Designing a minibinder against a Chryseobacterium cysteine-rich protein

The target is a CPCC family cysteine-rich protein from Chryseobacterium, or possibly one domain of it. The binding site spans helices, strands and loops, mixing hydrophobic side chains with charged ones.

Target sequence: MKDIFEFKASVDNDAYRFTEEIVDSFIAFIESKSVFWGGGYSENYIQGSICCDEKLYIDEEDLQNEIVAYFQKLNDNIEVEISIFGVPKIRFDYLQCFCCGYFTIEERGNYQICPVCFWEDDGGRELTKISSPNHMILKEGRENFSRFGACDERFVKYAIKNPEDKFKKGDL

The starting binder has 68 residues and four helices: MKRLPLSGDKDKVLRAFLQQMERDYPSFFQKHKEELESGKGFSPEVLEFFSKPENRELKEVYLDVLSQ

The two are predicted to dock like this:
């Protein structure tokens, strides 16, 4: 048996309870995926490790998504956390992209590409300084985003079309 | 670097794609990143991933990058 990831499904009030019947149904669901759960539960959480035969191939991310969907189908108040081998899946406090204003950047100045506007984050915040990776000043990138939804026309078809559905936006 | 020799625009698109894969599918990305970076010969697992309807948009972007 190998552990492939850990999870915790929890509720913070009495709006929902993990009954023995619900836990039994969850076990049946997990076993239908050719994997096993080892862990504990109470009325307000189910948690533990998902494990499988050492030779079995498992699409771990697909399984993680199926588990999240399983609990979301049970009740809207269930919060699911996925972690790998006791290391919590780090929630990034996203930094604001200086071009479009959406919070999409994991680390300032690490040349990450904003999925909303395609601005490459060199850490520069000066409006009129040439941004080397973007080949334009930030002011131009902002004007372009305002006009057609990306920092550069070349990337419009790759930019997220409804960013407000996925990311928070702040004032620039 | 063992990435595809791409034009500047396509290189940025590939980097954004790989960044998205790492964020949304970290275990899959770690397992297959060299394959995805090279664009050469896909394992059955990568082919299965791109066959899923929910990944159609990711597949379309990736194939666009490869089509030069």
């Amino acid at each position: 048996m190998k552990d492939i990831f850990e999870f915790k499904a929890s509720v913070d009030n009495d709006a929902y309870r993990f009954t023995e019947e619900i836990v039994d149904s969850f076990i049946a669901f997990i076993e239908s995926k050719s994997v096993f759960w080892g862990g504990g539960y109470s009325e307000n959480y189910i948690q533990g490790s998902i494990c499988c035969d050492e030779k079995l191939y498992i699409d771990e991310e697909d399984l993680q998504n199926e588990i999240v969907a399983y609990f979301q189908k049970l009740n809207d108040n269930i919060e699911v956390e996925i972690s790998i081998f006791g290391v919590p899946k780090i929630r990034f406090d996203y930094l604001q992209c200086f071009c479009c204003g959406y919070f999409t950047i994991e680390e300032r100045g690490n040349y990450q590409i904003c999925p909303v506007c395609f601005w490459e984050d060199d850490g520069g915040r000066e409006l009129t300084k040439i941004s080397s990776p973007n080949h334009m000043i930030l002011k131009e990138g902002r004007e372009n985003f305002s006009r057609f939804g990306a920092c550069d026309e070349r990337f419009v078809k790759y930019a997220i079309k409804n960013p407000e559905d996925k990311f928070k936006k702040g004032d620039l | 670097m063992k990435r595809l020799p791409l034009s500047g625009d396509k290189d940025k698109v590939l980097r954004a794609f790989l960044q998205q894969m790492e964020r949304d599918y970290p275990s899959f990305f770690q397992k297959h990143k060299e394959e995805l970076e090279s664009g050469k010969g896909f394992s059955p697992e990568v082919l299965e991933f791109f066959s899923k309807p929910e990944n159609r948009e990711l597949k379309e972007v990736y194939l666009d990058v490869l089509s030069q």

All structures and binding effects here are computed, and none has been measured in a laboratory. Each variant carries several swaps in the binder and is compared with the parent, the best design up to that point.

Is Gln19Asp + Tyr25Ile + Phe29Ser + Lys52Ala predicted to bind less or more avidly than the starting design? Gln19, in helix 1, rests on target Gln112 and Ile113 and hydrogen-bonds to the latter's backbone. In the loops, Tyr25 touches target Glu61 and Lys52 pairs with target Asp59. Phe29 makes no steady contact.

Far less avidly. The shorter Asp19 only grazes the target, both loop contacts vanish, and the binder shifts, costing Lys12 its hydrogen bonds. Several losses probably add up.

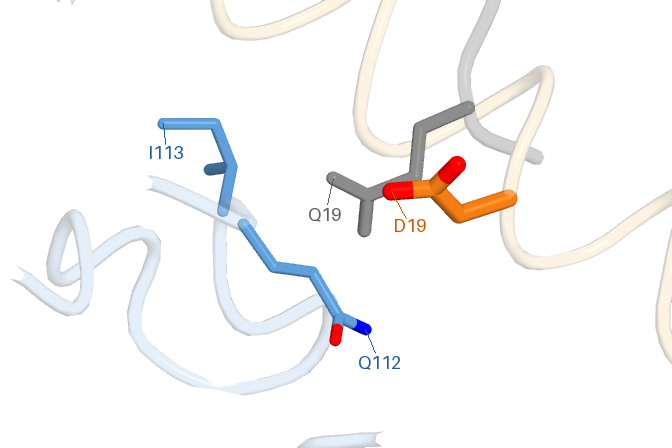
Gln19Asp beside target Gln112 and Ile113, with the old side chain gray, the new one orange and target residues blue. These views use one predicted model apiece and draw its polar contacts as dashes; a bond that most other predictions lack is treated as absent in the text.

Is Lys10Met + Gln20Arg + Arg23Gln + Gln30Arg modelled as a worse binder than the parent? In helix 1, Gln20 brushes target Pro115, while Arg23 forms a salt bridge with target Glu106 and a hydrogen bond to the Thr104 backbone. Lys10 and Gln30 have no lasting contacts.

No, it's better, and it becomes the parent. Met10 reaches target Tyr158, and Arg20 lies against target Pro115 and Ile160, despite the like charge of Lys166 nearby. Gln23 still touches Glu106, and in the shifted pose binder Asp24 pairs with Lys166. These gains plausibly outweigh the bonds lost at position 23.

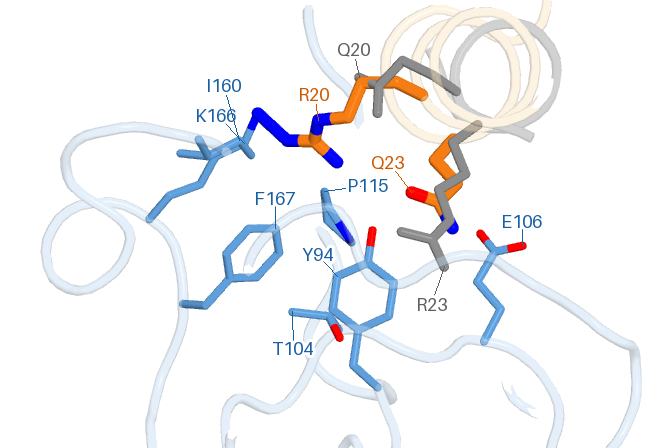
Arg23Gln and Gln20Arg near target Glu106, Pro115, Ile160 and Lys166.

What happens to predicted affinity with Leu14Phe + Glu48Arg + Glu57Gln + Val65Ile? Of the four, only Glu57, in helix 4, meets the target, skimming its Ala159 to Lys161 loop.

Affinity rises, and all four swaps carry forward. The binder shifts, and Gln57 hydrogen-bonds to the backbone of target Ala159. An amide can donate a hydrogen bond where a carboxylate cannot, which may explain the gain, though the other swaps could contribute without touching the target.

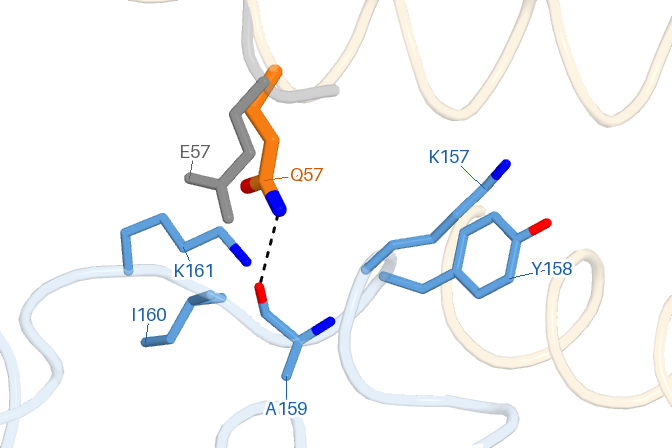
Glu57Gln beside target Ala159, Ile160 and Lys161.

Should we expect Asp9Leu + Val13Met + Tyr25His + Asp64Asn to bind less or more avidly? Asp9 pairs with target Arg154, Val13 sits on target Phe155 and Tyr158, and Tyr25 now touches target Gly86. Asp64, in helix 4, forms a salt bridge with target Lys157 and a hydrogen bond with Tyr158.

Far less avidly. Leu9, Met13 and Asn64 keep their packing, and His25 hydrogen-bonds to target Glu61, but both salt bridges and the bond to Tyr158 disappear. Removing two acids that face basic residues is a likely cause.

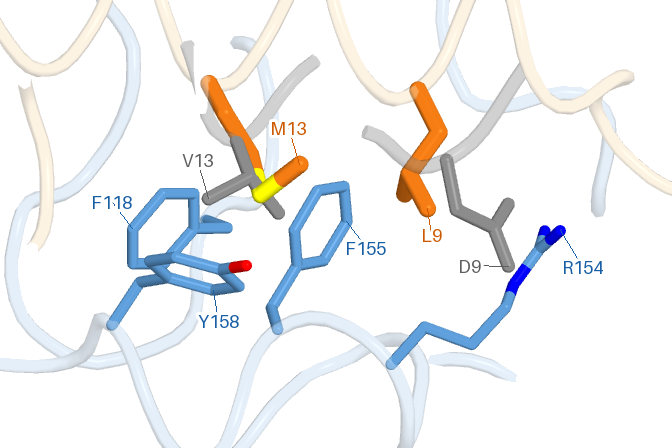
Val13Met and Asp9Leu against target Arg154, Phe155 and Tyr158.

Is Val13Ile + Gln19Met + Gln57Val worse at binding in the model? Val13 lies on the target's Phe155 and Tyr158, while Gln19 and Gln57 bond to its backbone at Ile113 and Ala159.

Yes, far worse. Ile13 keeps both aromatic contacts, but Met19 touches only target Gln112, and Val57 loses its hold. Neither hydrophobic side chain can replace an amide's hydrogen bond, which probably accounts for much of the drop.

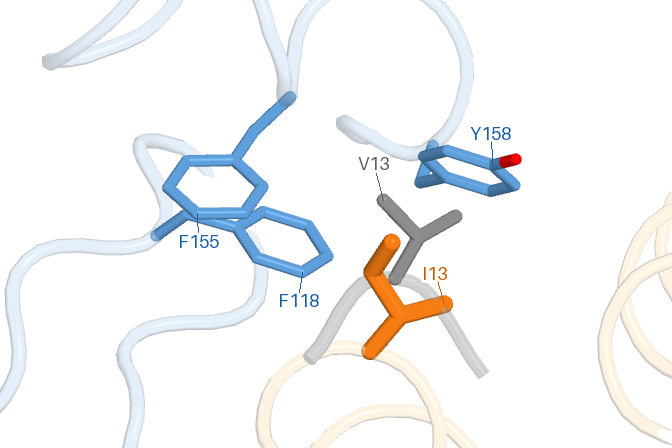
Val13Ile near target Phe118, Phe155 and Tyr158.

How does computed affinity respond to Ala16Met + Gln23Met + Asp24Ser + Asp64Ser? Ala16 nestles against target Ile113 and Phe118, and Gln23 against target Glu106. Asp24 and Asp64 pair with target Lys166 and Lys157.

It falls sharply. Both methionines find more neighbours, Met16 adding target Pro115 and Tyr158, and Met23 reaching a pocket around target Tyr94 and Phe167. The serines, however, make only glancing contact. Extra packing apparently cannot repay two salt bridges, or the added bulk itself fits poorly.

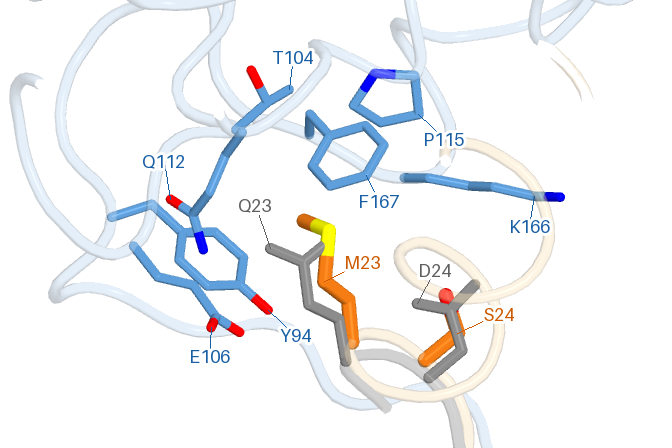
Gln23Met and Asp24Ser near target Tyr94, Glu106, Pro115, Lys166 and Phe167.

Does the model have Ser38Ala + Phe42Asp + Val61Ile binding less or more avidly? Val61, in helix 4, leans on target Tyr158. Ser38, in helix 2, and Phe42, in a loop, form no stable target contacts.

More avidly, making this the new parent. Ile61 stays on Tyr158, binder Met10 slips off it, and the other two positions remain out of contact. Isoleucine may cover the ring better, but the contacts do not clearly explain the gain.

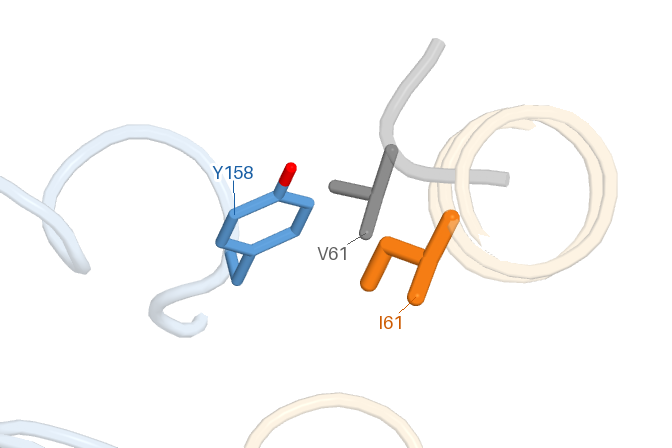
Val61Ile against target Tyr158.

Is Asp9Trp + Lys12Ser + Tyr25Glu + Phe28Trp expected to be worse than the parent? Asp9 pairs with target Arg154. Lys12 lies along target Ile113, Phe118 and Phe155, hydrogen-bonding to Asn134 and the Phe118 backbone. Tyr25 now touches target Pro88, and Phe28 touches target Phe85.

Yes, far worse, and the binder can no longer be placed reliably. There are no new contacts to interpret, but serine is presumably too short to do lysine's work, and tryptophan cannot supply Asp9's charge.

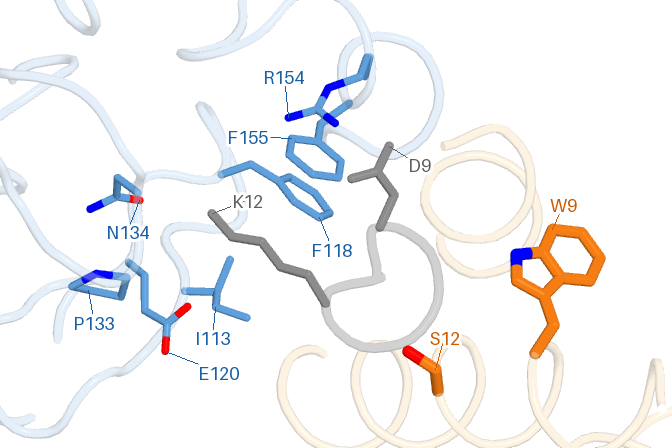
Lys12Ser and Asp9Trp near target Phe118, Asn134, Arg154 and Phe155, with the variant laid onto the parent's pose.

What does Phe28Gln + Glu35Ala + Glu45Asp + Gln57Glu do to predicted affinity? Phe28, in helix 2, and Glu45, in helix 3, both rest on target Phe85. Gln57 bonds to target Ala159 and touches Lys161, while Glu35 has no regular partner.

Affinity falls. Gln28 and Asp45 leave Phe85, and Glu57 loses the backbone bond, forming no salt bridge with Lys161 in return. Either loss could be responsible.

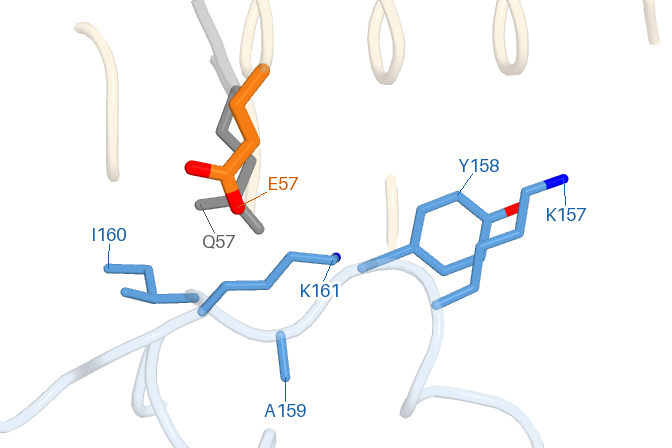
Gln57Glu beside the target's Lys157 to Lys161 stretch.

Is Arg20Gln + Arg48Glu + Gln57Glu computed to bind less or more avidly? Arg20 lies on target Ile160, close to Lys166. Arg48, in helix 3, pairs with target Glu60 in this parent, and Gln57 holds the target's Ala159 backbone.

Less avidly. Glu48 touches target Phe85 but gives up the salt bridge, while Gln20 and Glu57 hardly reach the target. Relieving the like-charge pairing with Lys166 seems not to cover these losses.

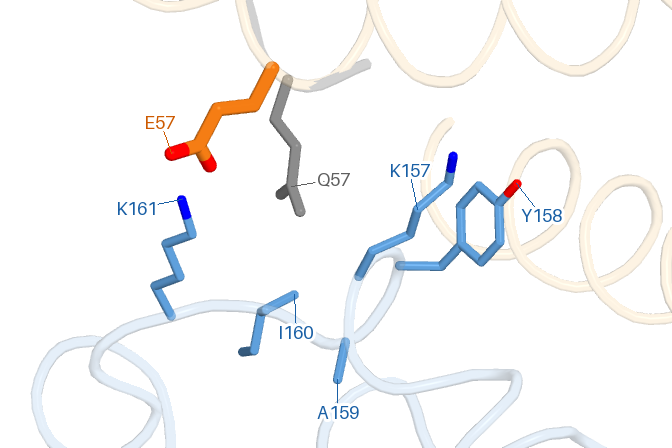
Gln57Glu near target Ala159 and Lys161.

Is Lys12Phe + Gln23Arg + Ser27Trp + Gln57Asn a worse binder by prediction? Lys12 both packs and hydrogen-bonds around target Phe118. Gln23 touches target Glu106, Ser27 grazes target Glu6, and Gln57 bonds to target Ala159.

Yes, worse. Phe12 keeps the hydrophobic contacts without the hydrogen bonds, and Asn57 appears too short to hold Ala159. Arg23 bonds to the target's Thr104 backbone and Trp27 settles on Glu6, but these gains seem insufficient.

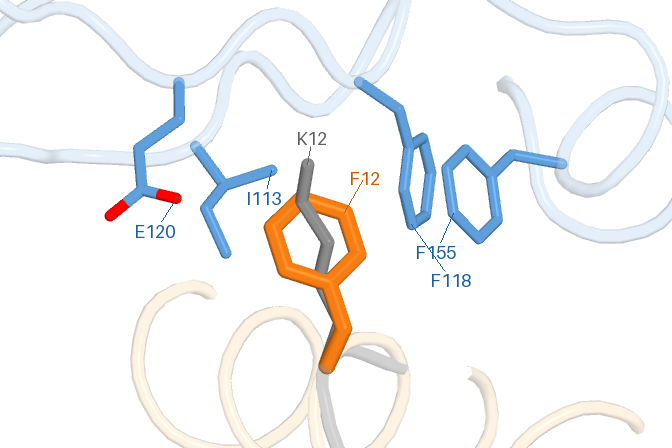
Lys12Phe among target Ile113, Phe118, Glu120 and Phe155, with the parent laid onto the new pose.

Where does modelled affinity go with Asp24Met + Tyr25Phe + Asp64Tyr? The two aspartates pair with target Lys166 and Lys157, and Tyr25 rests on target Pro88.

It drops steeply, and no trustworthy pose emerges. Losing both acids again is a plausible reason, although the missing tyrosine hydroxyl or the bulk at position 64 could also matter.

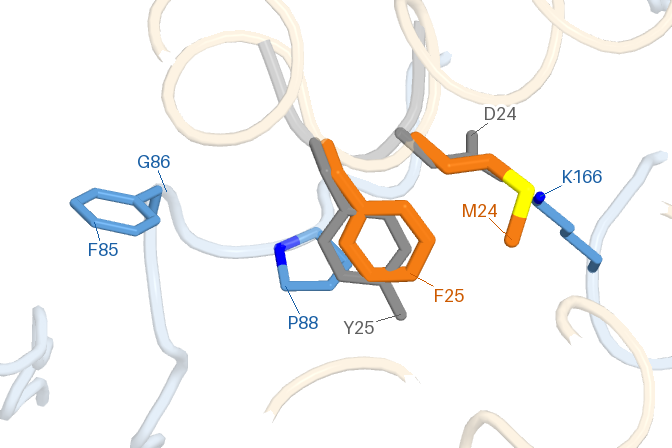
Tyr25Phe and Asp24Met near target Phe85, Pro88 and Lys166, with the variant laid onto the parent's pose.

Would Met10Tyr + Asp24Tyr + Phe49Leu + Gln57Ile be expected to bind less or more avidly? Met10 just brushes target Tyr158, and Phe49 has no steady contact. Asp24 pairs with target Lys166, and Gln57 bonds to target Ala159.

Far less avidly. Tyr10, Tyr24 and Leu49 only skim the surface, and Ile57 loses contact. Binder Arg20 gains a bond to the target's Tyr158 backbone as the pose moves, but trading two polar anchors for loose contacts is probably too costly.

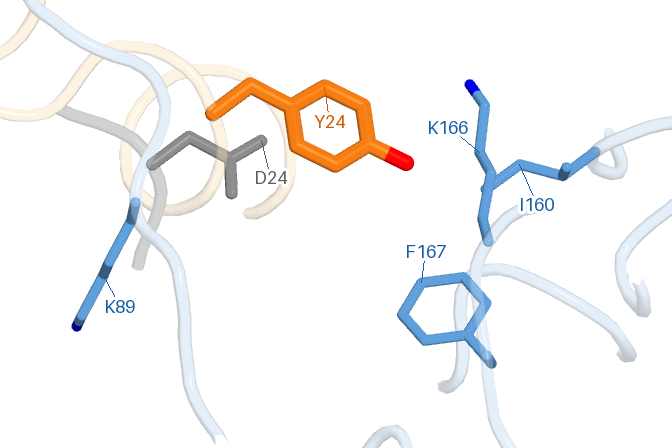
Asp24Tyr near target Lys89, Ile160, Lys166 and Phe167.

Does Gln19Leu + Glu45Phe + Asp64Gly bind worse in the calculation? Gln19 bonds to the target's Ile113 backbone, Glu45 touches target Phe85, and Asp64 engages target Lys157 and Tyr158.

Yes, far worse. Leu19 keeps only the packing on target Gln112, Phe45 moves to target Gly38 and Ser49, and Gly64 loses contact. The missing polar bonds are likely culprits, and glycine may also loosen helix 4.

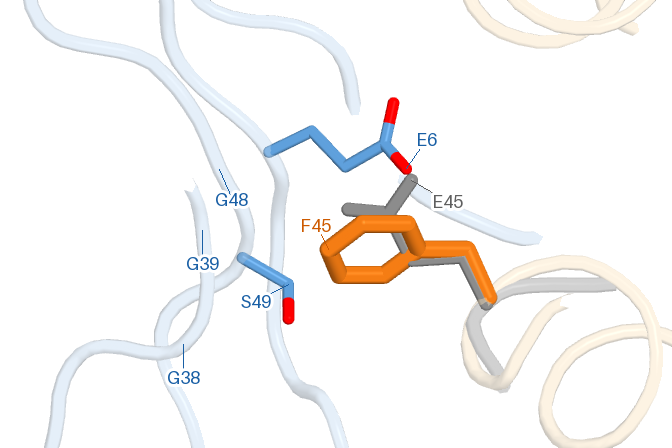
Glu45Phe near target Glu6, Gly38 and Ser49, with the parent laid onto the new pose.

What happens to expected affinity when Gln23Arg + Arg30Gln + Arg48Glu + Gln57Glu is introduced? Gln23, Arg48 and Gln57 meet target Glu106, Glu60 and Ala159 respectively, while Arg30 stays clear.

Affinity falls. Arg23 recovers its original bonds to target Glu106 and Thr104, but Glu48 and Glu57 lose theirs, and binder Asp24 parts from target Lys166 as the pose shifts. The recovery seems too small to compensate.

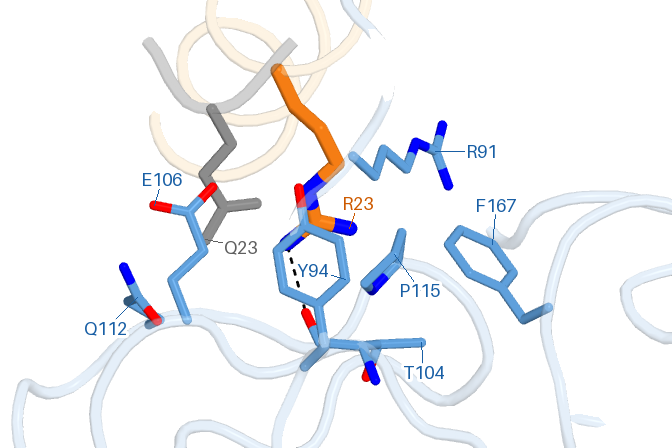
Gln23Arg near target Tyr94, Thr104, Glu106 and Pro115.

Is Arg15His + Gln23Arg + Tyr25Phe + Gln57Glu predicted to bind less or more avidly? Arg15, in helix 1, lies on target Ile113 and pairs with target Glu120. Gln23, Tyr25 and Gln57 touch target Glu106, Pro88 and Ala159.

Far less avidly. His15 keeps the packing but loses the salt bridge, and Arg23 lies against target Tyr94, Pro115 and Phe167 without pairing with Glu106. Phe25 comes away and Glu57 again lacks the backbone bond, so the damage is probably shared.

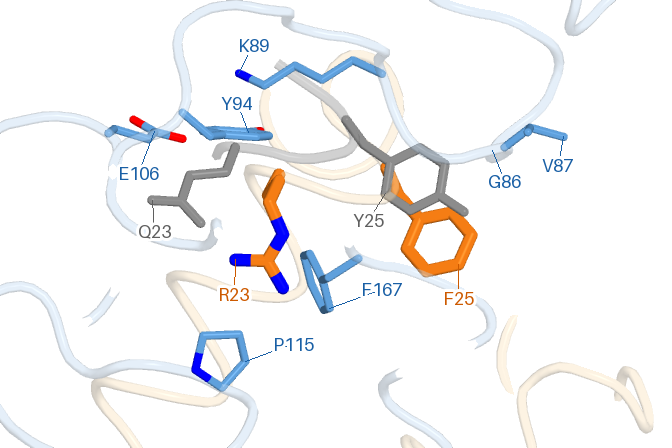
Gln23Arg and Tyr25Phe near target Gly86, Tyr94, Glu106, Pro115 and Phe167.

The best design overall is the parent formed by Ser38Ala + Phe42Asp + Val61Ile, which also inherits Lys10Met + Gln20Arg + Arg23Gln + Gln30Arg and Leu14Phe + Glu48Arg + Glu57Gln + Val65Ile. It is predicted to bind far better than the start, with a confidently modelled interface.

Its sequence is: MKRLPLSGDMDKVFRAFLQRMEQDYPSFFRKHKEELEAGKGDSPEVLRFFSKPENRQLKEIYLDILSQ

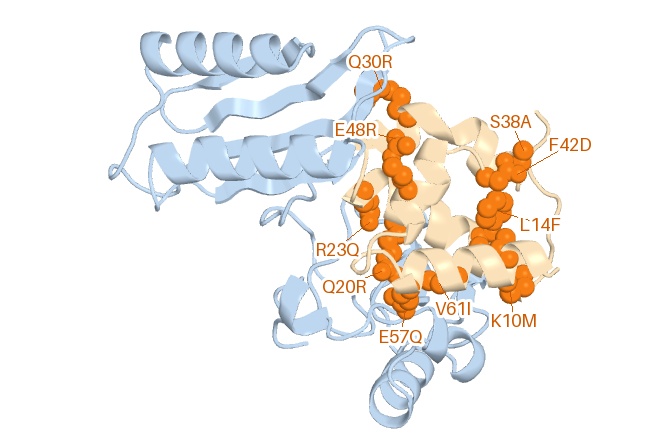
The final complex, with the target pale blue, the binder pale orange and side chains that differ from the start shown as orange spheres.

No swap was tested alone, so what this target wants is inferred from groups of changes. The predictions favor an interface carried mainly by helices 1 and 4, with compact hydrophobic side chains at its centre: binder Val13, Ala16 and Ile61 against target Ile113, Phe118, Phe155 and Tyr158. Beside these, binder Lys12 supplies both a long chain for packing and an amine for hydrogen bonds, while Arg20 covers target Ile160.

Around that centre, they favor matched charges: binder aspartates at 9, 24 and 64 for target Arg154, Lys166 and Lys157, and arginines at 15 and 48 for target Glu120 and Glu60. They also favor glutamines at 19 and 57 to reach the target's backbone, and binder Tyr25 and Phe28 along its Phe85 to Pro88 loop.

The things to avoid are neutralising those aspartates, shortening or charging those glutamines, and trading polar anchors for hydrophobic bulk. Every variant that replaces binder Gln19, Asp24, Tyr25 or Asp64 is predicted to bind far worse, even when it gains contacts elsewhere.